A cysteine sits in a loop beside the helices that make up most of this binding site. It belongs to the target, a DUF2200 domain-containing protein from Lacticaseibacillus.

The target sequence is MTKSVGEMKMASIYALYLNKVRRKGRSQAELNAVLGWLTGWPEEELAALPETLTVAHFCDQAKWTTHADQISGMICGVRVEKVTDPLMRRVREMDKVVDELAKGRPIAKIIRSGQPN

The starting design, a 75-residue minibinder, is SELERYEKILEKTMEDLDGGIKEIYEEGAKKGVSSLTDEERDQLAFFIWSASQRVKAEGLSAEAFLEMVKRKLGL

A model of the two together, with the target as the first chain:
């Protein structure tokens, strides 16, 4: 319980996301499409994350969409757009889009494009 | 009370993360965290981290919150 979020295994967090969206009837392919858009990670790599890859390294290697700053709103009691720690913000961006997918939002509306806030 | 607010934060964080985290937390509380897989322990750690950030955002003591959680998990 003293491990920082950046030291956690990304594969474990991904598995939590997958469980979340599957419990709401969304597929792994849909999860990979949304996360792939946000993080720039190829979908086949998201499906096979190494057990040694930390959250910090995953986020550092990501090619974050230029539209990530349009992700806003509450998740886990914080507003994503107000998070100042860079690593925490990236994690909350992932949490937010996964939550939107789990709540049934069409992928076309989750993927932000061309319109800054 | 603060205890009631901590418990509500735990419940809301479980709802936000979903993904079976409530069952993992309850299993850890009932049988101890050693009963969980490595993946489940990472997911539990992520949940506690998320809940503690909300505790801080509401102006509550994260230290007292973590002590309560440790007690519930037998740590």
């Amino acid at each position: 319980m003293t491990k920082s979020v950046g030291e956690m295994k990304m594969a474990s967090i991904y598995a939590l996301y997958l469980n979340k969206v599957r419990r709401k009837g969304r597929s792994q392919a849909e999860l990979n499409a949304v996360l792939g858009w946000l993080t720039g990670w190829p979908e086949e790599e998201l499906a096979a994350l190494p057990e040694t890859l930390t959250v910090a390294h995953f986020c550092d290697q990501a090619k974050w969409t230029t539209h990530a700053d349009q992700i806003s709103g509450m998740i886990c009691g914080v507003r994503v757009e107000k998070v100042t720690d860079p690593l925490m913000r990236r994690v909350r961006e992932m949490d937010k889009v996964v939550d939107e997918l789990a709540k049934g939002r069409p992928i076309a509306k989750i993927i932000r494009s061309g319109q800054p806030n | 009370s603060e205890l009631e607010r901590y418990e509500k934060i735990l419940e809301k964080t479980m709802e936000d993360l979903d993904g079976g985290i409530k069952e993992i937390y309850e299993e850890g509380a009932k049988k101890g965290v050693s009963s969980l897989t490595d993946e489940e322990r990472d997911q539990l750690a992520f949940f506690i981290w998320s809940a503690s950030q909300r505790v801080k955002a509401e102006g509550l003591s994260a230290e007292a919150f973590l002590e309560m959680v440790k007690r519930k998990l037998g740590l």

All structures here are models, and the changes in binding estimated from them have not been tested by experiment. Each trial makes mutations in the best binder so far, called the baseline.

How do I21Q and F46L alter the way the binder recognises the target? Predicted recognition worsens greatly. Phe46, on binder helix 3, lies against target Val5, Met8, Ile13, Leu16 and Val91, whereas leucine reaches only Met8 and Ile13. The smaller side chain probably underfills this hydrophobic patch, though Gln21 on binder helix 2, now resting on target Leu16, may share the blame. New hydrogen bonds elsewhere do not compensate, and both mutations are dropped.

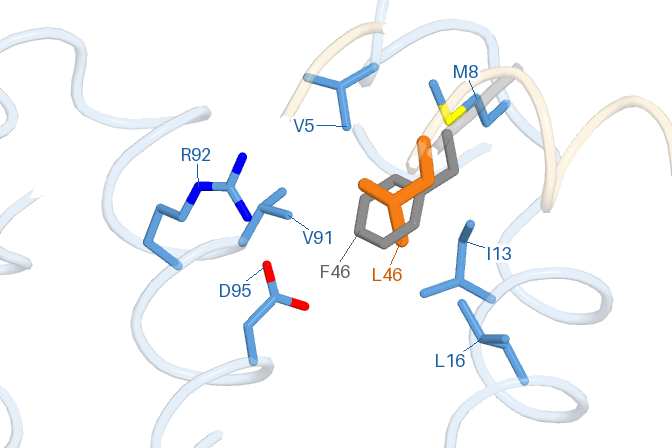
F46L is shown with target Val5, Met8, Ile13, Leu16 and Val91, with the old side chain gray, the new one orange and target residues blue. The close-ups each come from a single predicted structure, whose polar contacts are dashed; a bond that most other predictions lack is treated as absent in the text.

Is the variant with Q53E and A57V expected to keep, gain or lose binding? It is likely to gain, and becomes the baseline. On binder helix 3, Glu53 meets target Met88 as glutamine did, while Val57 grazes target Gly77 and Val78 where alanine grazed only Gly77. Such small differences do not explain the gain.

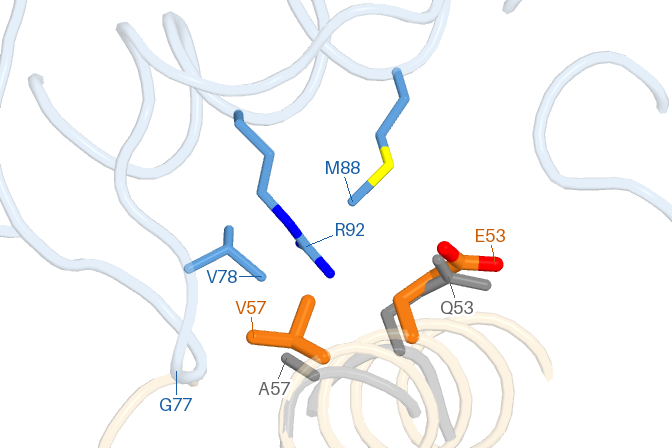
Q53E and A57V are shown with target Gly77, Val78, Met88 and Arg92.

Where does the variant with D18P and S50P land relative to the baseline? Far below it in the prediction, so it is discarded. In the baseline, the binder's loop residue Asp18 forms a salt bridge with target Arg23, and its Ser50 hydrogen-bonds to target Arg92. The variant cannot be placed reliably on the target. Proline can make neither side-chain interaction, and at position 50 it may also distort helix 3.

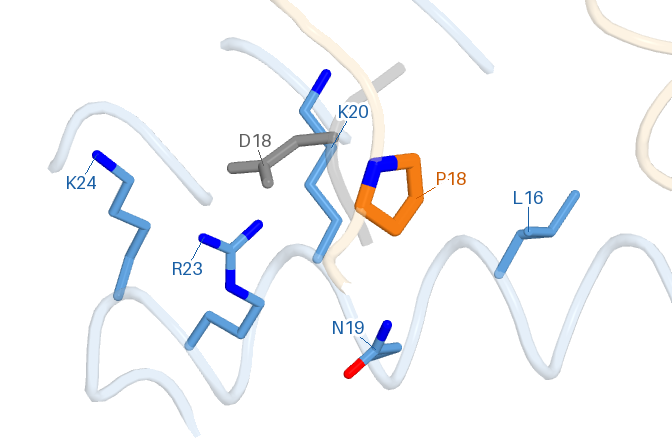
D18P is shown with target Lys20, Arg23 and Lys24.

What is the expected affinity change with E39R and R54Y? An increase, and both join the baseline. On binder helix 3, Arg39 keeps its contacts with target Ser12 and Ala15 and adds a salt bridge to target Glu51. Tyr54 covers target Cys76 as well as Gly77, where arginine met only Gly77. Either the charge pair or the broad ring against the loop could account for the gain.

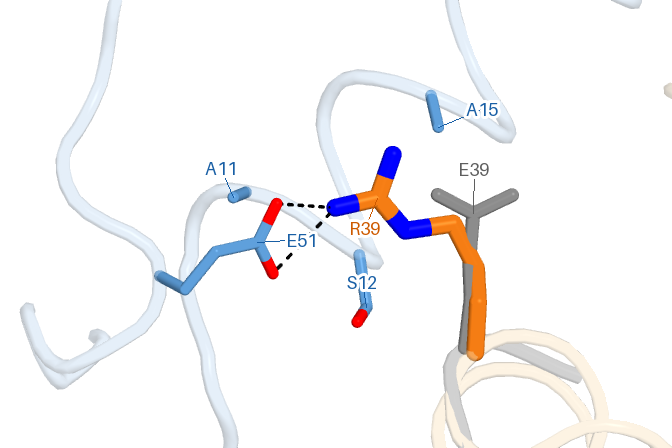
E39R is shown with target Ser12, Ala15 and Glu51.

Which direction does binding move with L17A and S50P? Sharply downward in the model, and the baseline stands. Binder Leu17, on helix 1, and Ser50 both touch target Cys76 beforehand, with Ser50 also bonded to target Arg92. Afterwards no trustworthy bound arrangement emerges. Proline is the common suspect in both such failures, although it is never tried alone.

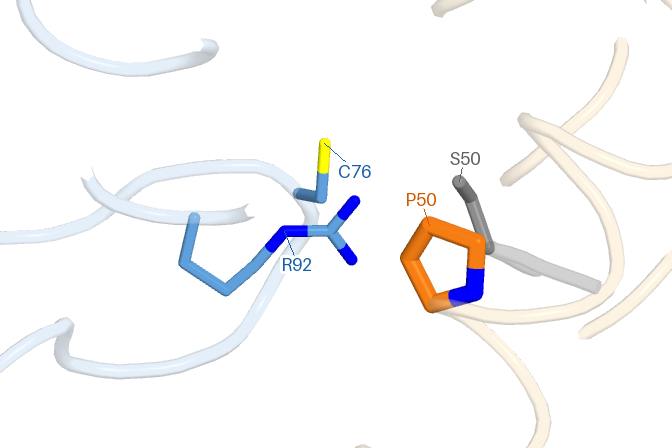
S50P is shown with target Cys76 and Arg92.

How do G19Y and L44G affect recognition of the target? It is predicted to become much worse, so neither is kept. Tyr19 in the binder loop retains the backbone hydrogen bond to target Asn19 and adds contact with Leu16 and Lys20, but Gly44 loses leucine's contact with target Met1. Glycine may destabilise helix 3, or the loop may need the flexibility of its original glycine.

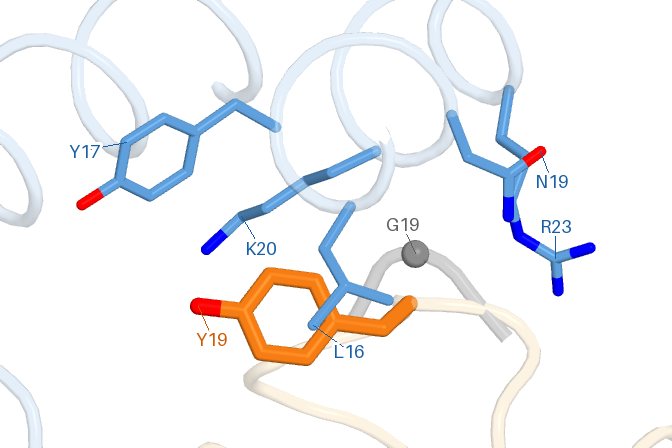
G19Y is shown with target Leu16, Asn19 and Lys20.

Should the binder be expected to keep, gain or lose binding with D18E and V57Y? It is likely to keep it, and the baseline is unchanged. Binder Asp18 pairs with target Arg23 and Lys24; the longer glutamate keeps only the Lys24 bridge and approaches the like charge of target Asp99. Binder Tyr57 settles against target Val78. These effects may cancel, or both may be small.

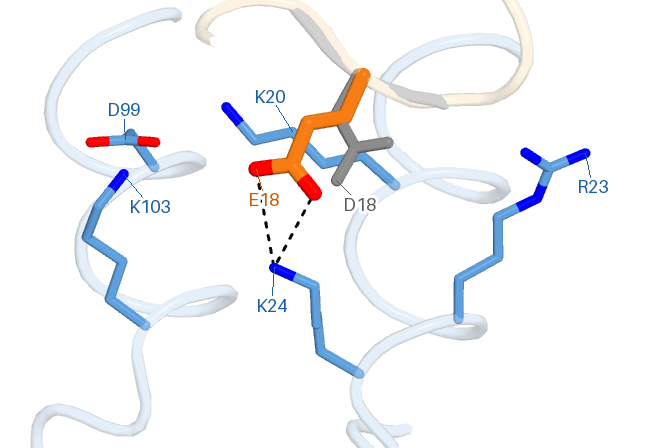
D18E is shown with target Arg23, Lys24 and Asp99.

Where do L17E and E23M place the design against the baseline? Far below it by computation, and both are rejected. Binder Glu17 still touches target Cys76 and gains a salt bridge to Arg92, but lies near the target's negative Asp95. On binder helix 2, Met23 gives up a bridge to target Arg23. Replacing leucine with a charge at the interface plausibly costs more than the new pairing returns, though the lost bridge could contribute.

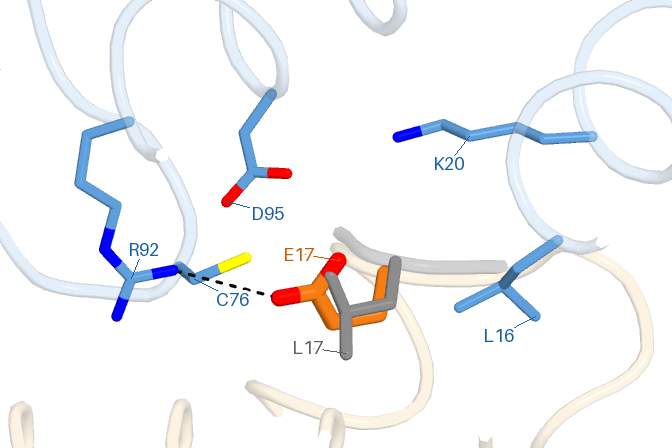
L17E is shown with target Cys76, Arg92 and Asp95.

What affinity change is expected from D42N and I48L? None to speak of, so neither is adopted. On binder helix 3, Asn42 preserves the hydrogen bond to target Ser12 and adds contact with Lys9, while Leu48 meets target Met1 as isoleucine did. Position 42 apparently does not need a negative charge.

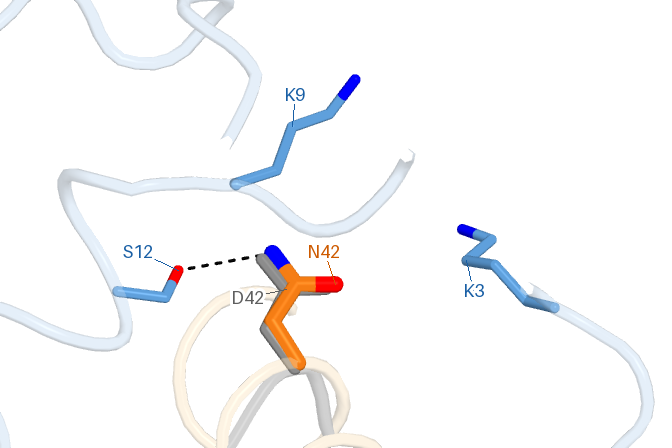
D42N is shown with target Lys3, Lys9 and Ser12.

Which way does binding move with R39L and D42E? In the prediction it stays flat, and the baseline remains. Binder Leu39 still lies on target Ser12 and Ala15 but cannot pair with Glu51. Binder Glu42 trades the hydrogen bond to target Ser12 for one to the Lys9 backbone and a salt bridge with Lys3. One bridge may replace the other, or neither may matter much.

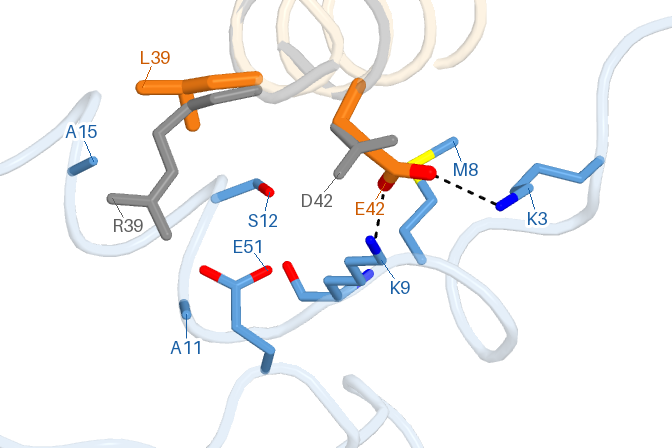
D42E and R39L are shown with target Lys3, Lys9, Ser12 and Glu51.

How is recognition altered by R39I and L75E? Modelled recognition is essentially unchanged, and the pair is set aside. Binder Ile39 keeps target Ser12 but loses Ala15 and Glu51, while Glu75, at the binder's end, still touches target Met1. With no new bridge to compensate, the result suggests that the Glu51 pairing is dispensable.

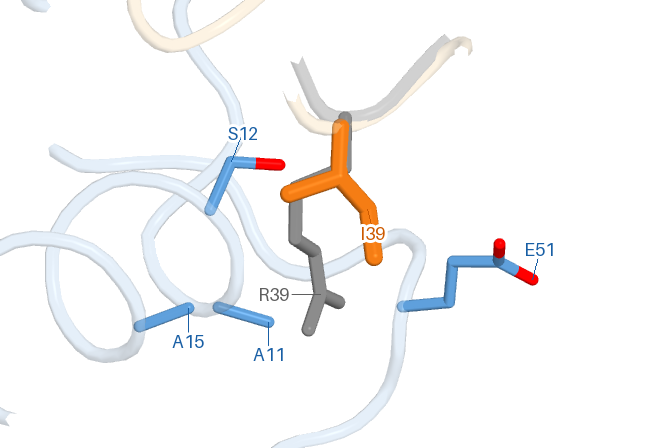
R39I is shown with target Ser12, Ala15 and Glu51.

Is binding expected to be kept, gained or lost with R39Q and M68F? Probably kept, which leaves the baseline in place. Binder Gln39 touches only target Ser12, and position 68 on binder helix 4 makes no lasting target contact with either side chain. Arginine again seems optional, which points to Tyr54 as the likelier source of their joint gain.

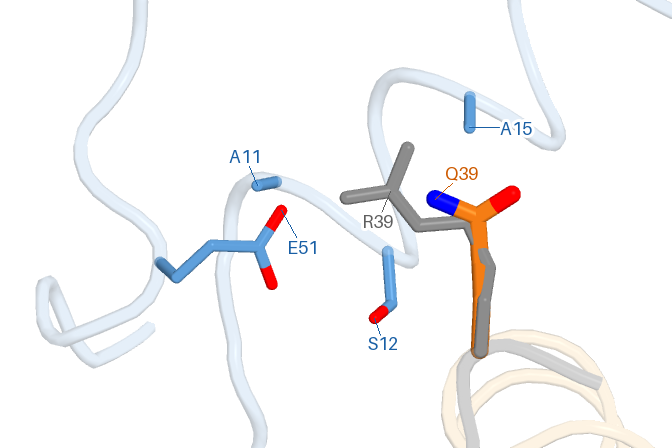
R39Q is shown with target Ser12, Ala15 and Glu51.

Where does the design with L17I and D42E stand beside the baseline? It is predicted to be on par, and does not replace it. Binder Ile17 holds on to target Cys76 and also reaches Leu16, while binder Glu42 again engages target Lys3 and the Lys9 backbone. Isoleucine preserves leucine's bulk and hydrophobic character, which is probably what position 17 needs.

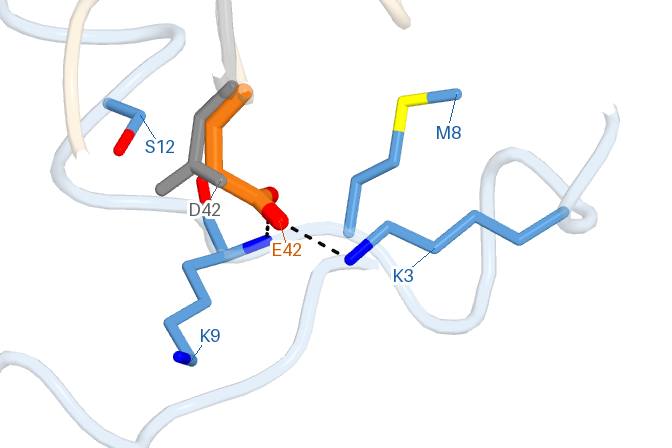
D42E is shown with target Lys3, Lys9 and Ser12.

What is the expected effect of R39L and L75F on affinity? Next to none, and neither is carried forward. Binder Leu39 keeps target Ser12 and Ala15 without the Glu51 bridge, and binder Phe75 no longer rests steadily on target Met1. That contact between two chain ends seems to contribute little.

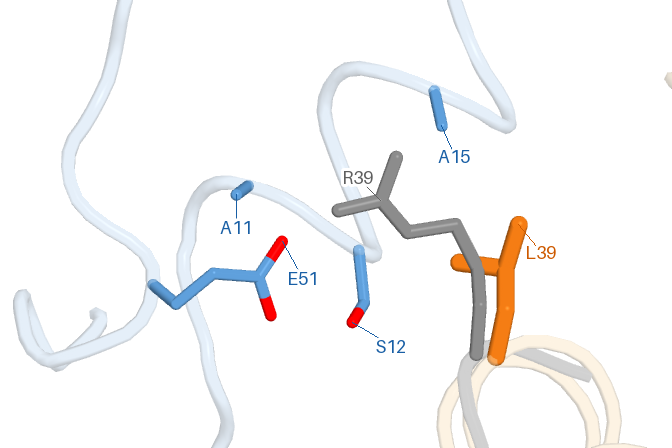
R39L is shown with target Ser12, Ala15 and Glu51.

In which direction do D18E and E23Q move binding? Computed binding stays level, so the baseline holds. Binder Glu18 again keeps the bridge to target Lys24 and nears Asp99, while binder Gln23 only brushes target Arg23. Both bridges to that arginine disappear without evident cost. This makes L17E the more likely cause of the earlier loss with E23M.

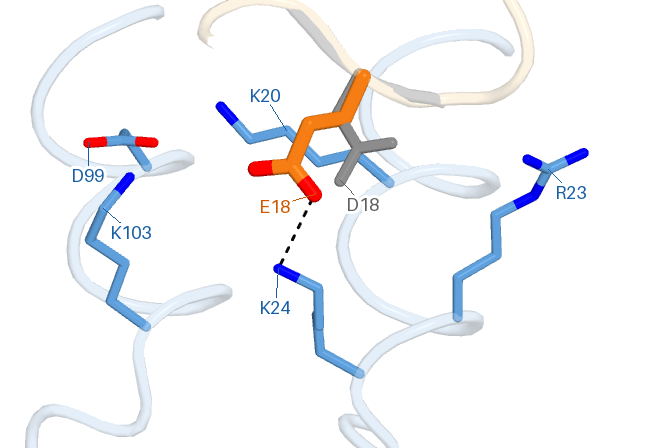
D18E is shown with target Lys20, Arg23, Lys24 and Asp99.

How do L17G and Y54R change recognition? The model has it worsening greatly, and both are dropped. Binder Gly17 and Arg54 each lose contact with target Cys76, and neighbouring binder Asp16 loses its hydrogen bond to that cysteine's backbone and its contact with target Ile75. A loosened grip on this loop is the likely explanation, though the two mutations' shares cannot be separated.

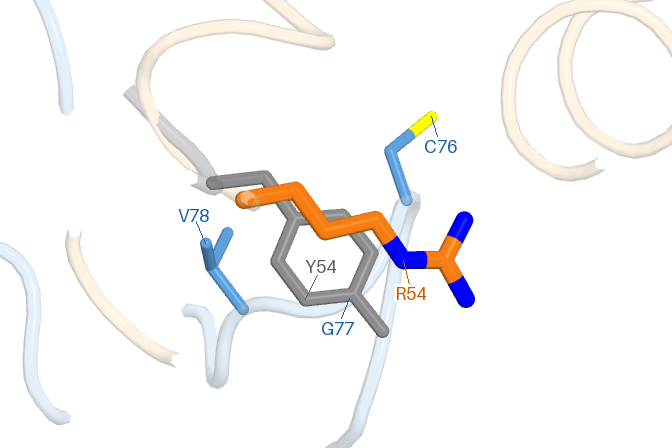
Y54R is shown with target Cys76, Gly77 and Val78.

Would R39M and E53K be expected to preserve, strengthen or weaken binding? They are likely to preserve it, and the baseline stays. Binder Met39 lies on target Ser12 and Ala15, and binder Lys53 meets target Met88 just as glutamate did. Tolerance of this charge reversal suggests that the charge at position 53 matters little.

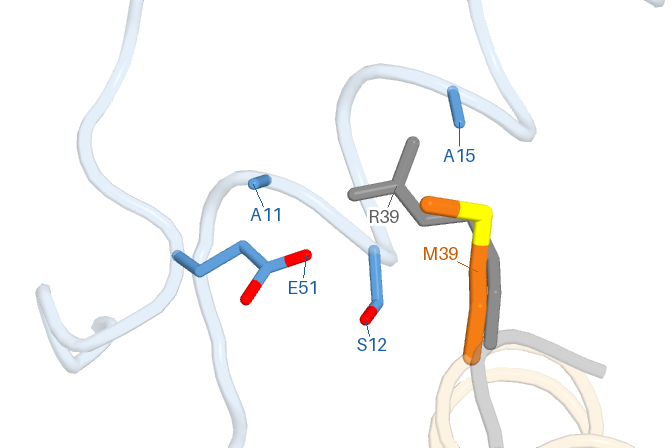
R39M is shown with target Ser12, Ala15 and Glu51.

Where does the variant with R39Q and D42E land? About level with the baseline in the prediction, and it is not adopted. Binder Gln39 gives up target Ala15 and Glu51, while binder Glu42 bonds to target Lys3 and the Lys9 backbone. The hydrogen bond from binder Gly19 to target Asn19 also goes, so these polar contacts appear open to rearrangement.

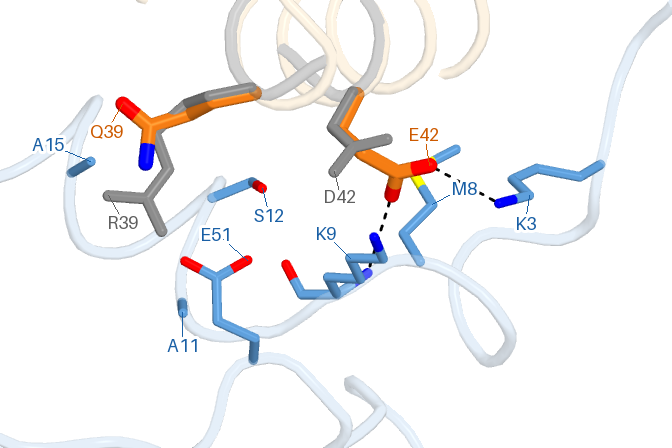
D42E and R39Q are shown with target Lys3, Lys9, Ser12 and Glu51.

The best design overall carries E39R, Q53E, R54Y and A57V. It is predicted to bind better than the start, with a confidently modelled interface.

Its sequence is SELERYEKILEKTMEDLDGGIKEIYEEGAKKGVSSLTDRERDQLAFFIWSASEYVKVEGLSAEAFLEMVKRKLGL

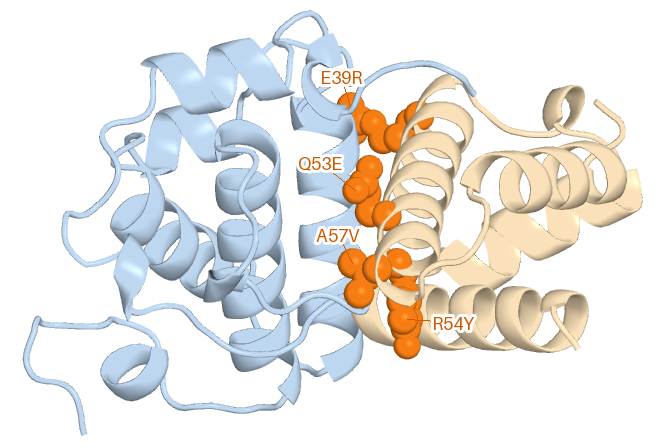
The whole final complex is shown with the target pale blue, the binder pale orange and the side chains that differ from the start as orange spheres.

The predictions favor a binder that surrounds target Cys76. On the binder, that means leucine or isoleucine at 17, Asp16 bonding to the cysteine's backbone, Ser50 bonding to target Arg92, and probably tyrosine at 54. They also favor large aromatics over the hydrophobic patch around target Val5, Met8 and Val91, supplied by binder Phe46 and Trp49. The cases for Asp16 and Trp49 rest on contacts alone, and the others on paired mutations.

An acidic residue at binder position 18 suits the target's basic Lys20, Arg23 and Lys24, but individual salt bridges appear to count for little, and binder positions 39, 42, 53 and 75 accept varied side chains. The predictions argue against proline or glycine within helix 3, a tiny or acidic residue at 17, a smaller side chain at 46, and possibly a bulky replacement for Gly19.